A helical minibinder against ribonuclease VapC

This site on ribonuclease VapC, from an Actinomycetes bacterium, posed a problem of mixed chemistry. Nonpolar side chains from a helix and neighbouring strands lay beside charged residues and exposed backbone, so a partner had to cover a greasy surface without stranding the polar groups around it. All structures and binding effects described here were computed, and none was measured.

Target sequence: MIIYCDSSVLLKRVLDEAGAAEFRSQFQGFIDGGTALATSALGELEVSRVCRRHFGDEGLEDARAALEDIAIMAVSDAILRNAADIPHRHLRSADAIHVASAFTLRADLVLTEDRQMRTACEELGLPVG

Starting binder, 63 residues: DRLQEVFDLYYAAVHAEDPAEREKYKKQLEALGEELAAEGNKSLKALVDFFVFRLEQEEAAAQ

The binder presented helices 1 and 3 to the site. Each mutant was made from the incumbent, the best design up to that point. Residues below belong to the binder unless assigned to the target.

1. When F7L, K42A and F53W were applied, predicted binding strengthened. In helix 3, W53 covered target E22, F23 and Q26 as phenylalanine had, perhaps benefiting from its broader ring, and A42 still met target G33. In helix 1, L7 kept target P127 but released L109, which L47 picked up. S43 gained a backbone hydrogen bond to target G33. No mutation could be credited alone, and all three passed into the new incumbent.

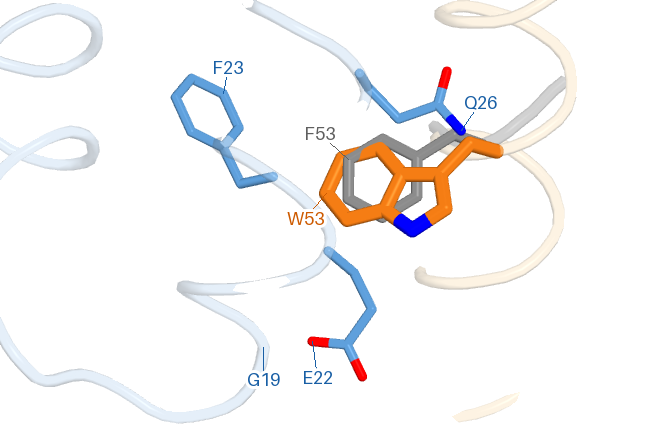
F53W beside target G19, E22, F23 and Q26, with the old side chain gray, the new one orange and target residues blue. The close-ups each come from a single predicted structure, whose polar contacts are dashed; the discussion ignores those that don't recur across predictions.

2. With R54G, binding was likely to be far poorer. The helix 3 arginine had formed a salt bridge with target E113 and hydrogen bonds to the backbone of T112 and G129, despite the nearby positive charge of R118. Glycine could supply none of these, and no reliable pose emerged.

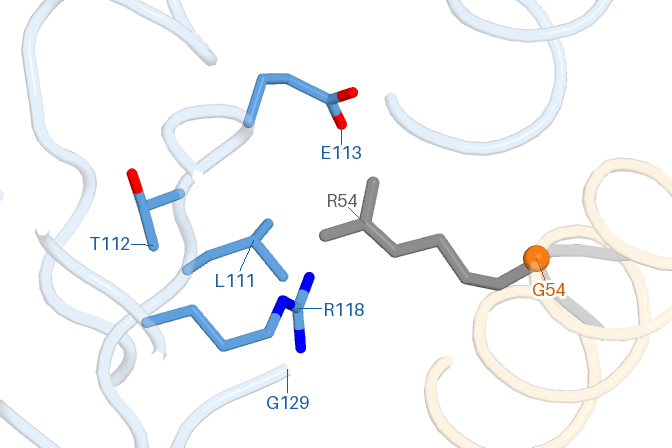
R54G laid onto the earlier pose, with target T112, E113, R118 and G129.

3. For Y10D, A46M and D49R, the model expected binding to fall sharply. D10 lost tyrosine's light touch on target R118 and G129, M46 stayed against target G29 and F30, and R49 only grazed target S25 and Q26. Hydrogen bonds from Y11 to target V128 and from R54 to target G129 disappeared, but the damage could not be assigned to one mutation.

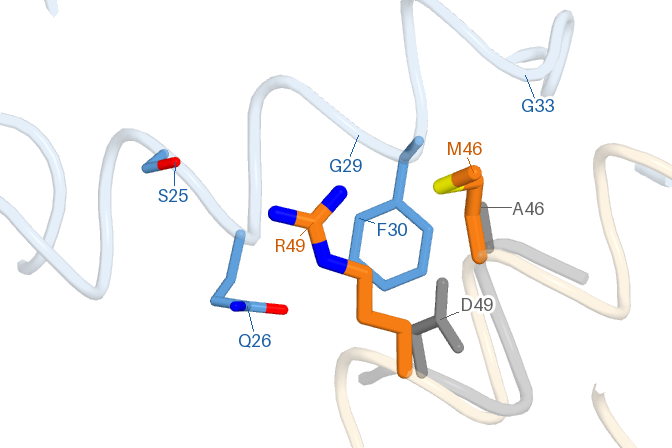
A46M and D49R near target S25, Q26, G29, F30 and G33.

4. The L47N mutant's predicted affinity decreased greatly, and its placement became uncertain. From helix 3, leucine had nestled against target M1, F30 and L109. An amide was probably ill suited to these nonpolar neighbours, which offered little to replace its hydrogen bonds with water.

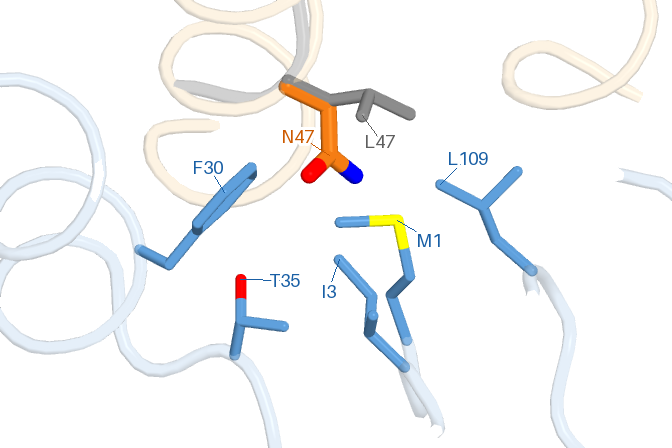
L47N superimposed on the earlier pose, with target M1, F30 and L109.

5. Following H15R, the target was predicted to be bound about as well as by the incumbent. Both side chains merely brushed target E122 from helix 1, so opposite charges in proximity produced no salt bridge. The mutation was not kept.

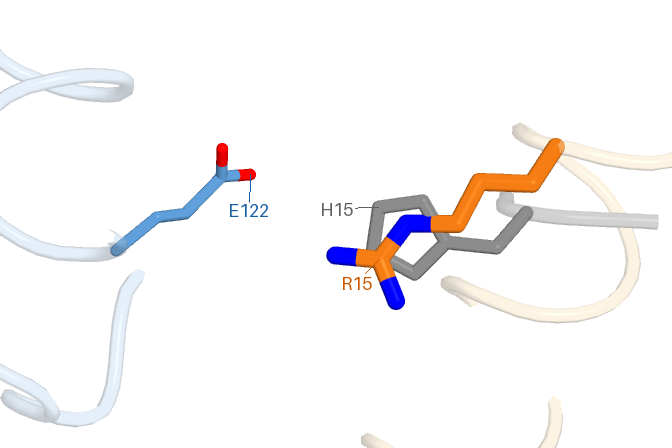
H15R near target E122.

6. When K26R, L44T and F50L were applied, modelled binding weakened greatly. Position 26, in helix 2, stayed clear of the target, while T44 loosened leucine's contact with target M1. L50 reached the same target residues as phenylalanine (F23, Q26, F30 and L111), though perhaps it filled the space less well. Contacts from A42 and S43 to target G33 also vanished, leaving the cause unresolved.

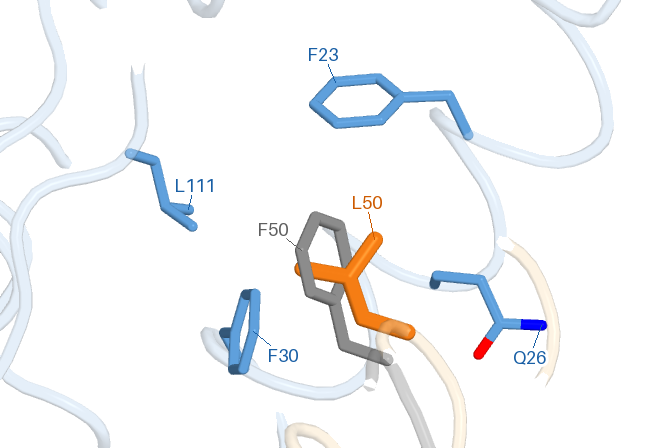
F50L among target F23, Q26, F30 and L111.

7. With S43T, binding was likely to be comparable. Threonine, like serine, hydrogen-bonded to the backbone of target G33, and it also leaned on target M1. Meanwhile A42, L44 and L47 each lost a contact, possibly cancelling any gain. Serine was retained.

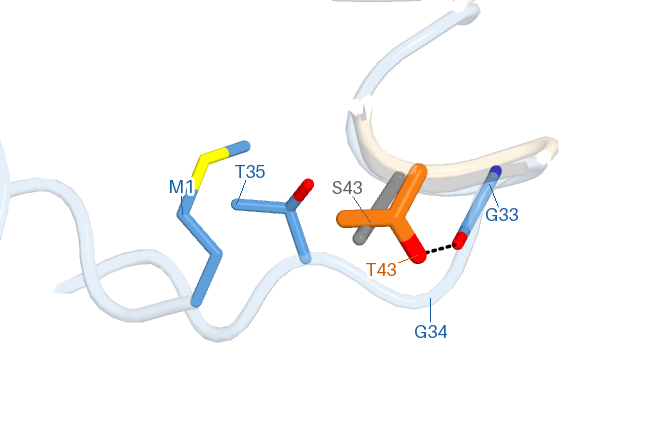
S43T beside target M1, G33, G34 and T35.

8. For W53N, the model expected a steep fall in binding and found no dependable pose. Tryptophan had lain across target E22, F23 and Q26. Although two of these were polar, the small amide apparently could not substitute for a ring covering their aliphatic portions and the adjacent phenylalanine.

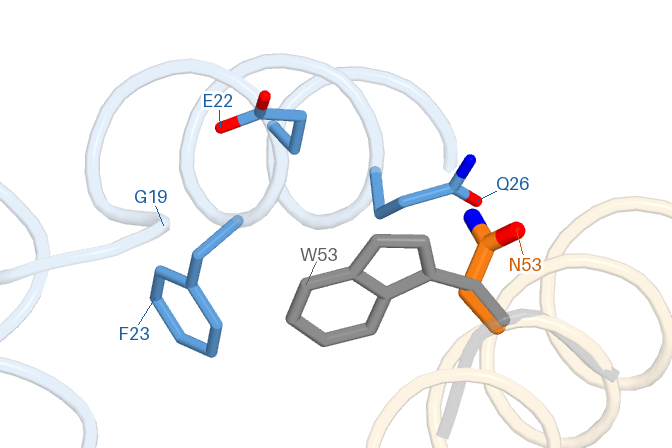
W53N laid onto the earlier pose, with target G19, E22, F23 and Q26.

9. The L47Y mutant's computed affinity decreased sharply, again without a trustworthy pose. Tyrosine was probably too bulky, or its hydroxyl too polar, for leucine's place among target M1, F30 and L109. Together with L47N, this suggested a need for both nonpolar character and a close fit.

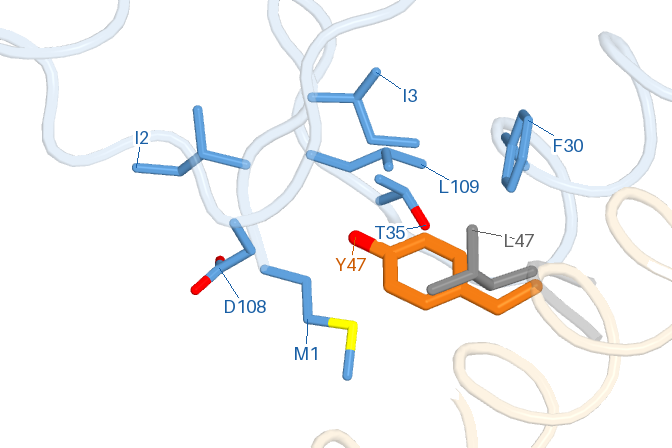
L47Y with target M1, I3, F30, T35 and L109.

10. Following Y11H, the target was predicted to be bound better than by the incumbent. Like tyrosine, this helix 1 histidine rested on target V128 and hydrogen-bonded to its backbone. L7 gained contact with target L109, while R54 lost its bond to target G129. The smaller ring may have let the helix settle better, but the contacts did not clearly explain the gain. This mutant became the incumbent.

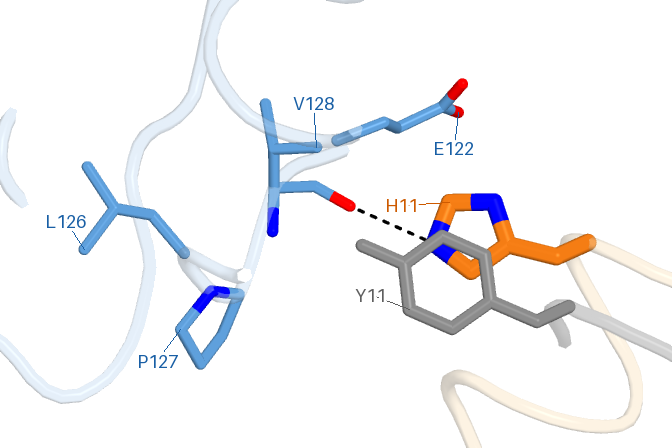
Y11H beside target E122, L126, P127 and V128.

11. When L7P, H11Y and A42F were applied, predicted binding weakened markedly. P7 left target L109 and scarcely reached P127, and proline may also have distorted helix 1. Y11 kept the bond to target V128 but reversed the preceding gain, while F42 only skimmed target G33, where alanine had sat closely. R54 also lost its bond to target T112. The individual costs could not be separated.

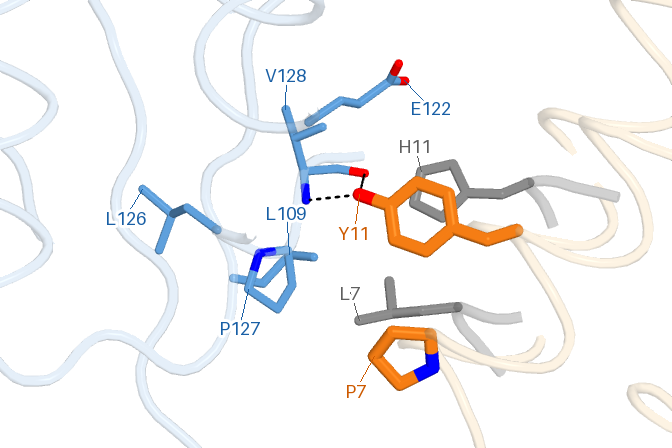
H11Y and L7P near target L109, P127 and V128.

12. With A42Q, F50N and W53H, binding was likely to be much poorer. The binder adopted a different pose, in which Q42 and H53 had no stable partners. N50 abandoned phenylalanine's pocket and hydrogen-bonded to the backbone of target M1 and G34. Replacing two large hydrophobic rings together plausibly removed what had positioned helix 3.

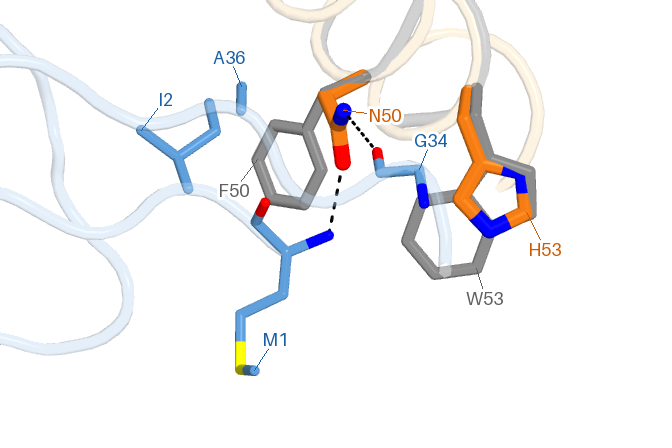
F50N and W53H, with the old binder laid onto the new pose, near target M1, I2, G34 and A36.

13. For R54H, the model expected binding to fall heavily and could not place the binder reliably. Shorter and mostly neutral, histidine presumably could not reproduce arginine's salt bridge to target E113 and hydrogen bond to target T112.

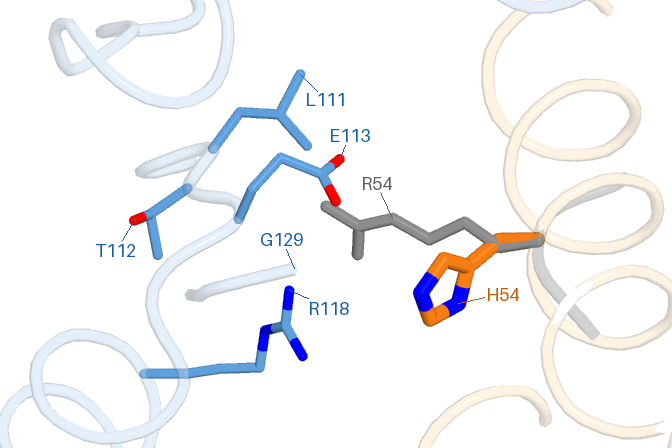
R54H superimposed on the earlier pose, with target T112, E113 and R118.

14. The R54S mutant's predicted affinity decreased greatly, with no convincing pose. Serine offered a hydroxyl but neither the reach nor the charge that had engaged target T112 and E113. Like glycine and histidine, it avoided placing a positive charge near target R118, yet any such relief seemed outweighed by the lost bonds.

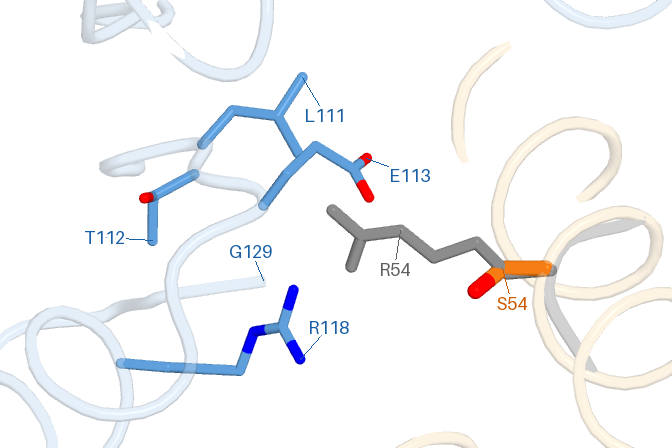
R54S laid onto the earlier pose, with target T112, E113 and R118.

15. Following H11Y, H15D and W53F, the target was predicted to be bound far worse than by the incumbent. Y11 still hydrogen-bonded to target V128 but no longer rested on it, D15 lost histidine's faint contact with target E122, and F53 kept tryptophan's partners. L7 and L47 both left target L109. The known cost of tyrosine, a smaller ring at 53 and repulsion between D15 and target E122 could each have contributed.

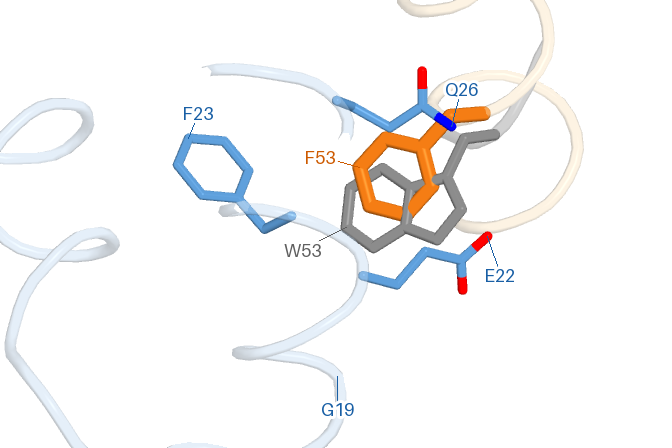
W53F beside target G19, E22, F23 and Q26.

16. When Q57F was applied, predicted binding persisted essentially unchanged. Glutamine had made no lasting contact from helix 3, whereas phenylalanine reached target A18 and G19. This extra contact at the rim brought no evident benefit and was not kept.

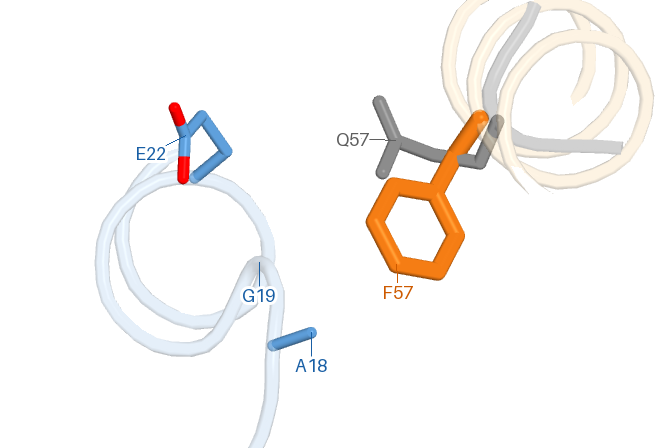
Q57F near target A18, G19 and E22.

The best design overall was mutant 10, carrying F7L, Y11H, K42A and F53W. Its modelled interface was confident, and its predicted binding far exceeded that of the starting binder.

Final binder: DRLQEVLDLYHAAVHAEDPAEREKYKKQLEALGEELAAEGNASLKALVDFFVWRLEQEEAAAQ

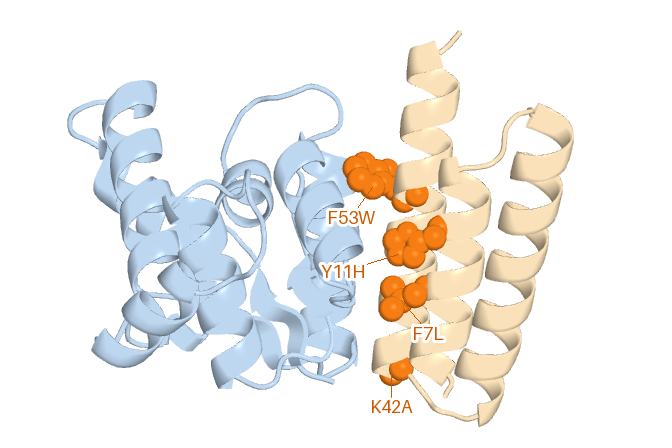
The final complex, with the target pale blue, the binder pale orange and side chains that differ from the start as orange spheres.

The predictions favored an interface carried by helix 3, with three positions most clearly supported. These were leucine at 47 against target M1, F30 and L109, a large aromatic at 53 over target E22, F23 and Q26, and arginine at 54 reaching target T112 and E113. Phenylalanine at 50 occupied the centre, though it was never changed alone. On helix 1, histidine was preferred to tyrosine at 11, beside the backbone of target V128. Leucine at 7 and alanines at 42 and 46 completed the fit, on evidence from combined mutations only. The predictions disfavored polar or oversized side chains at 47, a small polar one at 53 and every replacement tried at 54, while H15R, S43T and Q57F offered no advantage.